Side-chain replacements in a minibinder designed against DctD

The target was the C4-dicarboxylate transport transcriptional regulatory protein DctD from Nitrososphaeria, or possibly one domain of it: MSHRNPGASYNRIGEPSIAIIDDEKDLLFVYKKALELQRLKVVTFDDSSVALNELKVRYKKYSMILVDIRMPKVNGYQLINEIKRIDPSIKTILMSAYDVSDLEVHDNLNDGVKIDRIMHKPFSLIKLISTVKTLLEK

The starting binder had 82 residues: MEDRREGIRKILENFEEFPLKNPDITVEHIAEVIKQLREYGVSDENLEKFVELILLQPNLDPKTLREMLEEFLKEIEEDEDE

This is the structural model for those sequences.
Amino acid sequence: MSHRNPGASYNRIGEPSIAIIDDEKDLLFVYKKALELQRLKVVTFDDSSVALNELKVRYKKYSMILVDIRMPKVNGYQLINEIKRIDPSIKTILMSAYDVSDLEVHDNLNDGVKIDRIMHKPFSLIKLISTVKTLLEK
Amino acid sequence: MEDRREGIRKILENFEEFPLKNPDITVEHIAEVIKQLREYGVSDENLEKFVELILLQPNLDPKTLREMLEEFLKEIEEDEDE
Repeated sequence: MSHRNPGASYNRIGEPSIAIIDDEKDLLFVYKKALELQRLKVVTFDDSSVALNELKVRYKKYSMILVDIRMPKVNGYQLINEIKRIDPSIKTILMSAYDVSDLEVHDNLNDGVKIDRIMHKPFSLIKLISTVKTLLEK
Repeated sequence: MEDRREGIRKILENFEEFPLKNPDITVEHIAEVIKQLREYGVSDENLEKFVELILLQPNLDPKTLREMLEEFLKEIEEDEDE
């Protein structure tokens, strides 16, 4: 039986999986299919607590998370705070149905944590794809 | 059978009303269509096929999406009647 630190020996080469966390299952279905047609690997979570547990253990699988701001259990800010504490190199996109002020972001994120992009719902398929691809290239 | 046809008609009515409120086809528009198709019993396999057709359309507008939805519903009715 091996007791390895899951992230200690890996580096993020290539484009591993994109995690998408949103409690609306039909939105997740569309996000997943749209990005998979772009030949991207996508894992979806409709339960934010399940998503957080996966990311804590297997963060090396992921290069990016897209997370809805309002979810039961663990909200989008809490999830971003935890993943950025574990691996600050993971790109983060916050999805919101309303305009999010700089003050709200500052008040909800731990010191030094930054969100790479905020996407305002509703958005087009083109906007989704272009935003993800642009951030993956950086 | 008759319930399925009435359900399909309601999907088309809801879709026509929904796109008129939003000029661009958004992820939320597509997700609502998928939700209604699932509620009327469309299989996950057929939902994947439909979304794939939509996502491959180069000039997706509300009229085109409606026409694709209508044709898709007609085709799955024919398959399920067999």

The site comprised a helical stretch of the target from Asp26 to Leu37, the loop bearing Pro122 and Phe123, and nearby Leu125. The binder met it with its second and third helices and with Thr26 in the preceding loop. All structures and changes in binding were computed, and none was checked by experiment. Each mutant was compared with the reference, the best binder up to that point. Replacements always refer to the binder.

Ala31Phe was predicted to be damaging. In the second helix, alanine lay against target Asp26 and Leu27, and phenylalanine kept both while reaching Glu24. A large nonpolar ring may have been a poor fit beside these acidic side chains.

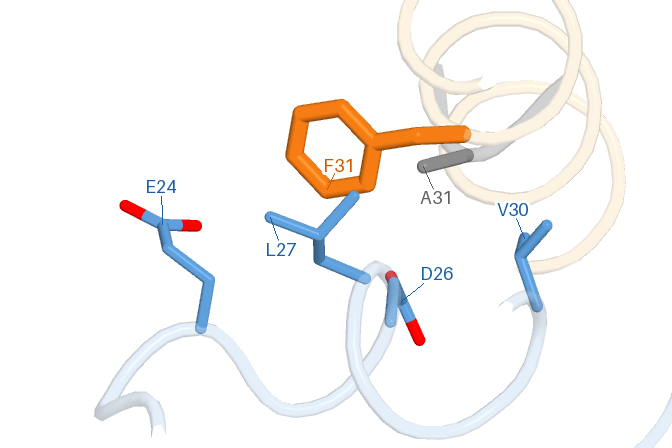
Ala31Phe beside target Glu24, Asp26, Leu27 and Val30, with the old side chain gray, the new one orange and target residues blue. Here and below, any dashes link polar atoms that lie close in one sampled model; only those that persist from model to model count as bonds in the text.

Val27Ala was predicted to be advantageous and became the reference. At the start of the second helix, alanine gave up valine's packing against target Val30 and Phe123 but retained Tyr31, Leu125 and the backbone hydrogen bond to Phe123. Binder Asp44 also gained target Phe29, while Val51 lost it. The smaller side chain perhaps let the helix settle more comfortably.

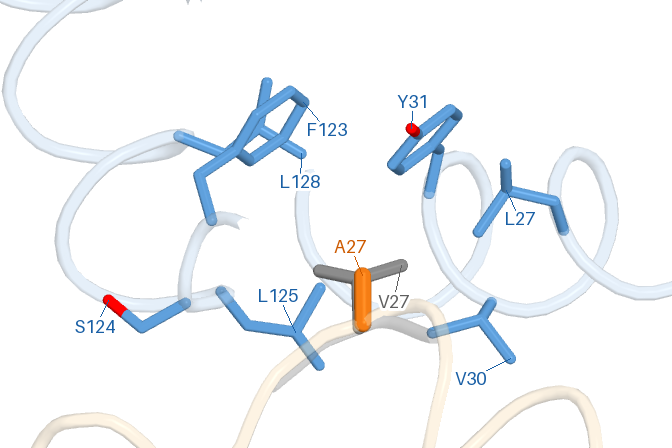
Val27Ala among target Val30, Tyr31, Phe123 and Leu125.

Leu56Tyr, in the third helix, was predicted to be tolerated, leaving the reference unchanged. Leucine had no consistent partner, and tyrosine only grazed target Leu37, suggesting a peripheral position. Neighboring binder Leu55 lost target Ala34 and Leu125 at no evident cost.

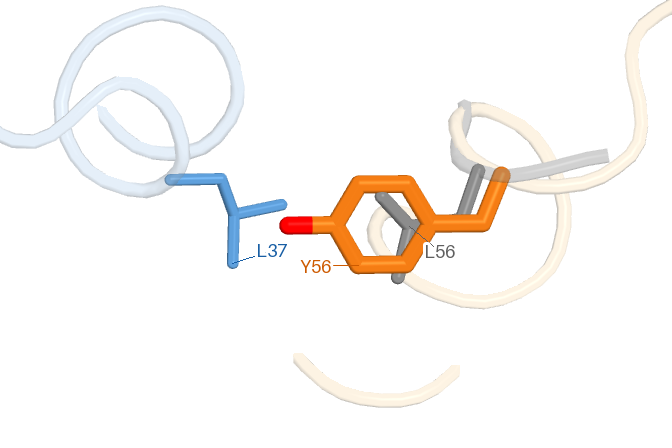
Leu56Tyr near target Leu37.

For Glu48Ile, the prediction was a damaging effect. This third-helix glutamate rested against target Phe29 and Lys33 and formed a salt bridge with the lysine. Isoleucine kept only Phe29, which binder Val51 now touched in place of Asp44. A branched hydrophobic group may have sat poorly beside the charged lysine.

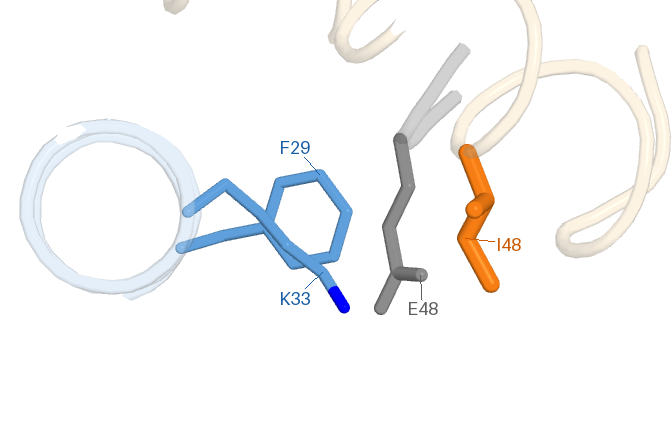
Glu48Ile with target Phe29 and Lys33.

Ala31Phe, repeated in the Val27Ala background, was predicted to be severely damaging. The ring again added target Glu24, but now binder Ala27 lost its backbone hydrogen bond to target Phe123, and binder Ile25 formed one with target Leu125. This rearrangement suggested that the ring displaced the helix.

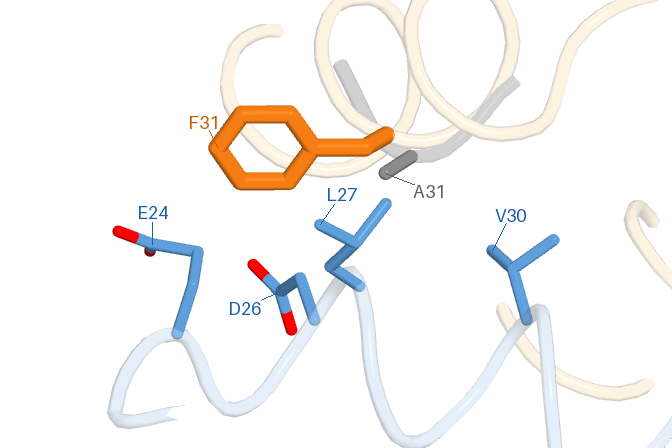
Ala31Phe with target Glu24, Asp26, Leu27 and Val30.

Glu48Trp was predicted to be strongly damaging. Tryptophan touched target Phe29 and Lys33 but could not form the salt bridge. Farther away, binder Ala27 lost its hydrogen bond and Ile30 parted from target Leu125, as though the bulky indole had shifted the whole binder.

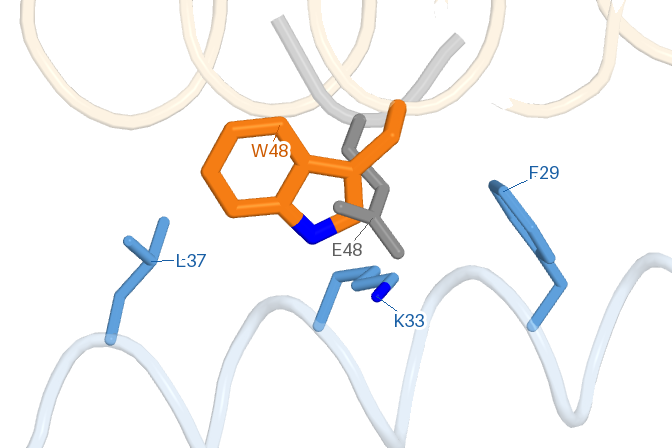
Glu48Trp near target Phe29, Lys33 and Leu37.

The double mutant Ile34Val/Glu48Gly was predicted to be advantageous, and both replacements were carried forward. In the second helix, valine kept target Phe29 and exchanged Asp26 for the nonpolar Val30. Glycine merely brushed target Phe29 and Lys33, so the salt bridge was dispensable in this combination. Less bulk around Phe29 may have eased the fit, although neither replacement was tested alone.

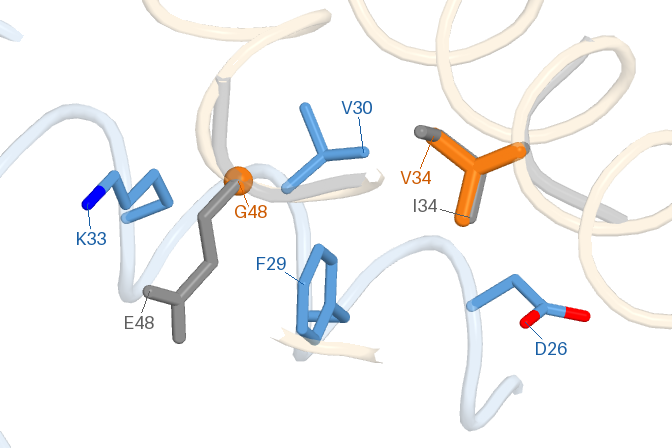
Ile34Val/Glu48Gly with target Asp26, Phe29, Val30 and Lys33.

Val42Ala, in the loop between the second and third helices, was predicted to be damaging. Neither residue consistently touched the target, although binder Leu55 lost target Ile129. The contacts offered little explanation; valine may have supported the binder's own fold.

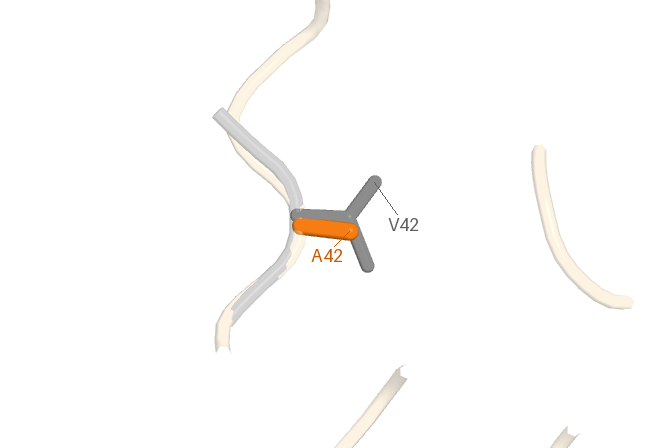
Val42Ala, with no target residue close enough to be drawn.

A severely damaging effect was predicted for Arg38Leu/Leu55Tyr. Leucine at binder position 38, in the second helix, abolished the salt bridge to target Asp26. In the third helix, tyrosine kept target Leu125 and Ile129, traded Ala34 for Leu37 and hydrogen-bonded to Gln38. The lost charge pair, the larger ring in a hydrophobic patch, or both could have been responsible.

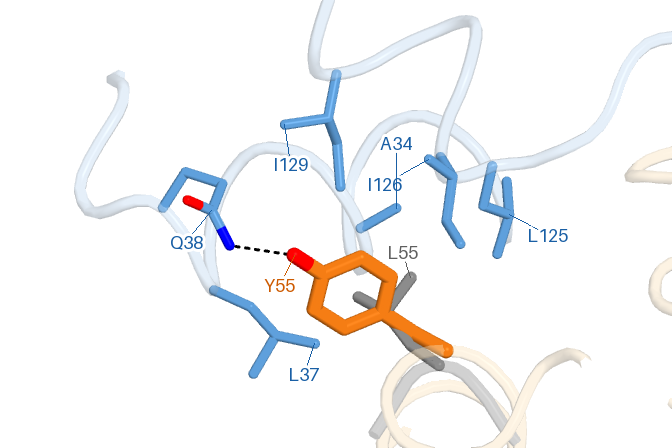
Leu55Tyr among target Ala34, Leu37, Gln38, Leu125 and Ile129.

Leu47Phe was predicted to be highly damaging. Both side chains met target Phe29 from the third helix, but in the mutant binder Val34 lost target Val30 and binder Lys35 lost target Asp26. Rather than adding useful aromatic packing, the ring may have pushed the second helix away.

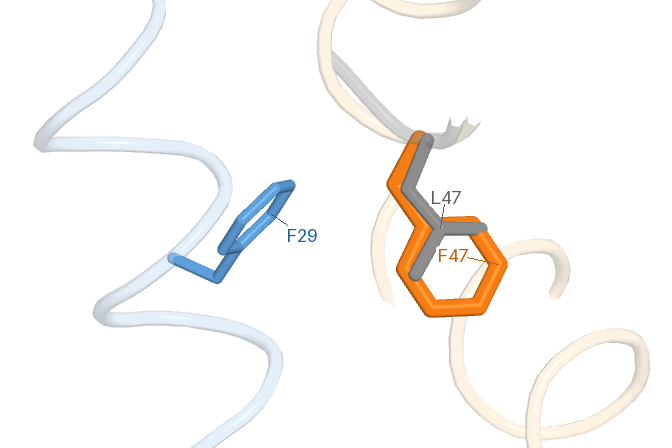
Leu47Phe against target Phe29.

Ala27Met/Val34Ile was predicted to be damaging. Methionine added target Val30, Phe123 and Ser124 to alanine's partners, while isoleucine touched Asp26 instead of Phe29 and Val30. Binder Ile30, Glu52 and Leu55 lost target Leu125, Leu37 and Ile129, respectively. Added bulk at either position apparently could have bought local contact at the expense of the wider fit.

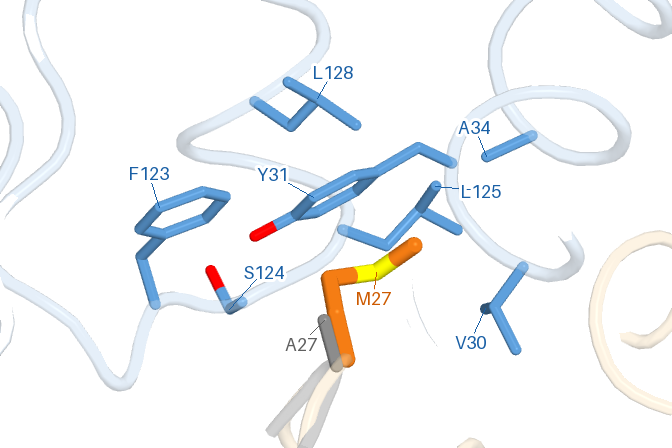
Ala27Met among target Val30, Tyr31, Phe123, Ser124 and Leu125.

Ala31Leu/Gly48Ile was predicted to be severely damaging. Leucine added target Val30 and isoleucine leaned on Phe29, but binder Ala27 lost both target Leu125 and the hydrogen bond to Phe123. The shift resembled that seen with the second Ala31Phe mutant, consistent with crowding, though the two replacements could not be separated.

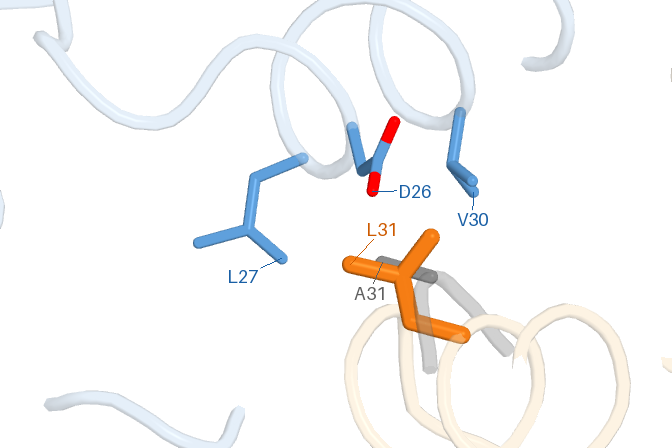
Ala31Leu with target Asp26, Leu27 and Val30.

Ala31Tyr/Leu55Tyr also carried a strongly damaging prediction. Tyrosine at binder position 31 extended to target Glu24 and Val30, while that at 55 exchanged target Leu125 for Leu37 and again hydrogen-bonded to Gln38. Binder Val34 lost target Phe29. The new polar contact evidently did not offset the cost of the pair.

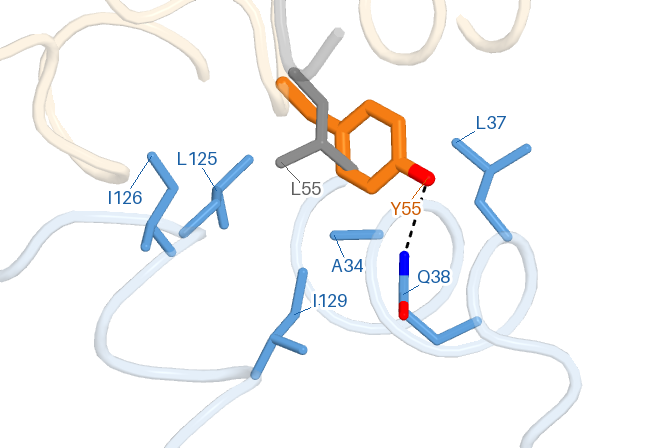
Leu55Tyr near target Ala34, Leu37, Gln38, Leu125 and Ile129.

Ala27Asp was predicted to be damaging. Aspartate kept the backbone hydrogen bond and added hydrogen bonds to target Tyr31 and the Phe123 backbone, but it lost Leu125. Burying a carboxylate among mostly nonpolar residues probably cost more than those bonds returned.

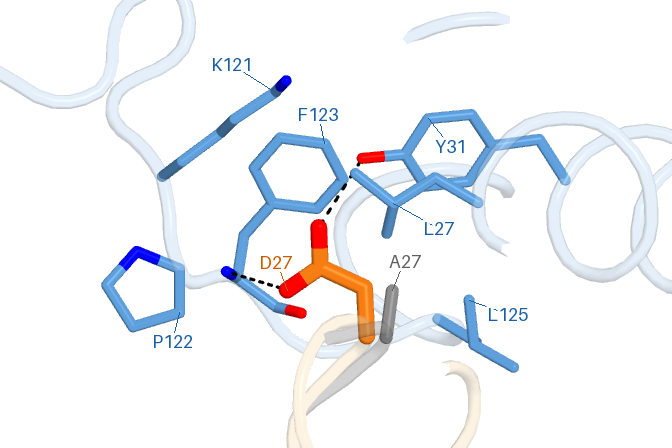
Ala27Asp among target Leu27, Tyr31, Phe123 and Leu125.

Glu28Gln, in the second helix, was predicted to be tolerated and was not retained. Glutamine preserved the contacts with target Leu27 and Pro122, reached Lys121, and hydrogen-bonded to Tyr31 and the Phe123 backbone. These bonds may simply have replaced equivalent ones to water.

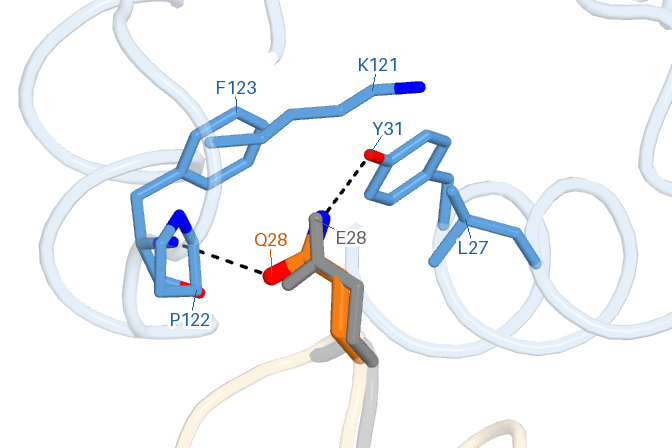
Glu28Gln with target Leu27, Tyr31, Lys121, Pro122 and Phe123.

Arg38Lys/Gly48Leu was predicted to be damaging. Lysine maintained the salt bridge to target Asp26, and leucine pressed against Phe29 and Lys33, while binder Asp44 lost target Phe29 and binder Leu55 lost target Ile129. This fitted the poor showing of other large hydrophobic residues at position 48, although lysine may have contributed.

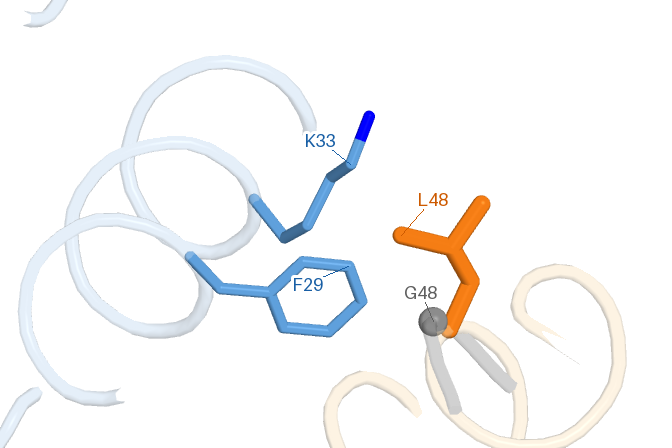
Gly48Leu with target Phe29 and Lys33.

Pro19Ala, in the first helix, was predicted to be advantageous and entered the reference. Neither residue had a consistent target partner, so the contacts did not explain the gain. Alanine favors helices and restores the backbone NH that proline lacks, which may have steadied the binder.

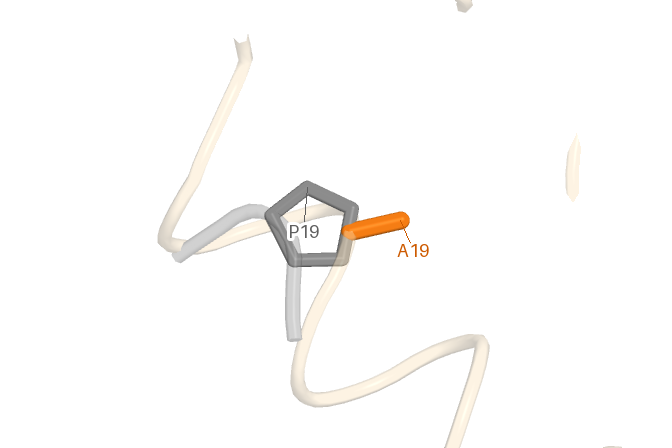
Pro19Ala, with no target residue near enough to be shown.

For Glu28Tyr/Lys35Leu, a damaging effect was predicted. Glutamate had rested on target Leu27, whereas tyrosine only skimmed Glu24, Leu27 and Pro122. Leucine at binder position 35, in the second helix, still touched target Asp26 but removed a positive charge beside it. Either change could have contributed.

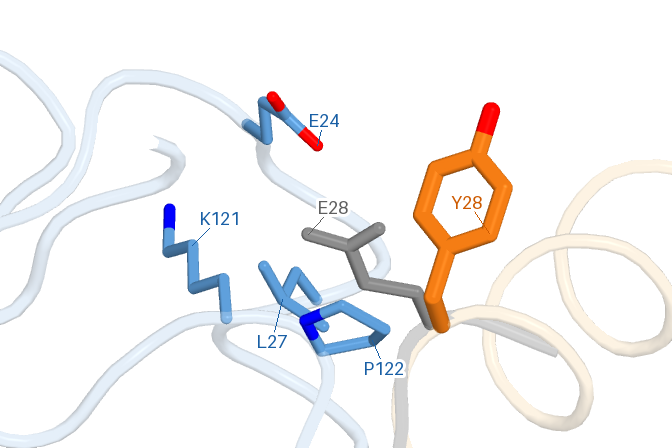
Glu28Tyr near target Glu24, Leu27, Lys121 and Pro122.

The best design, Pro19Ala/Val27Ala/Ile34Val/Glu48Gly, was predicted to be greatly improved over the starting binder, and its interface was modelled with confidence. Its sequence was: MEDRREGIRKILENFEEFALKNPDITAEHIAEVVKQLREYGVSDENLGKFVELILLQPNLDPKTLREMLEEFLKEIEEDEDE

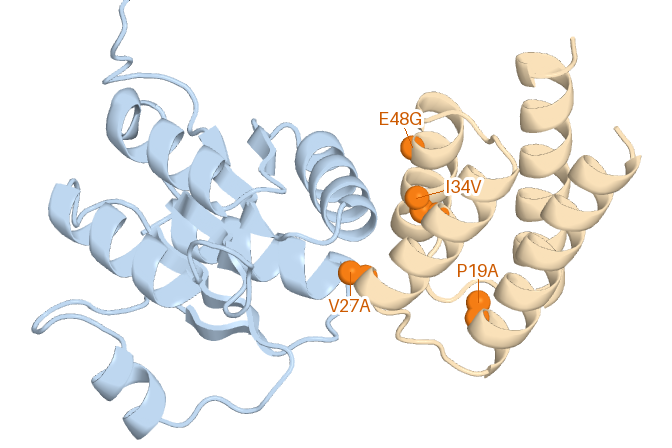
The final complex, with the target pale blue, the binder pale orange and side chains that differ from the start as orange spheres.

Overall, the predictions favored compact side chains on the binder's second helix. Alanine suited position 27, against target Tyr31 and Leu125 with a backbone hydrogen bond to Phe123, and position 31, against target Asp26 and Leu27. Binder Ile30 covered target Val30 and Leu125. Around target Phe29, the preferred arrangement was binder Leu47 with the jointly introduced Val34 and Gly48, while binder Leu55 filled the hydrophobic patch of target Ala34, Leu37, Leu125 and Ile129. Binder Lys35 and Arg38 supplied positive charge beside target Asp26, although their value was not isolated, and position 28 accepted glutamate or glutamine. Away from the interface, Ala19 and Val42 were preferred.

The predictions disfavored aspartate at binder position 27, phenylalanine at 47, large hydrophobic residues at 31 and 48, and both combinations containing tyrosine at 55. Extra contacts or hydrogen bonds were not enough by themselves to improve predicted binding.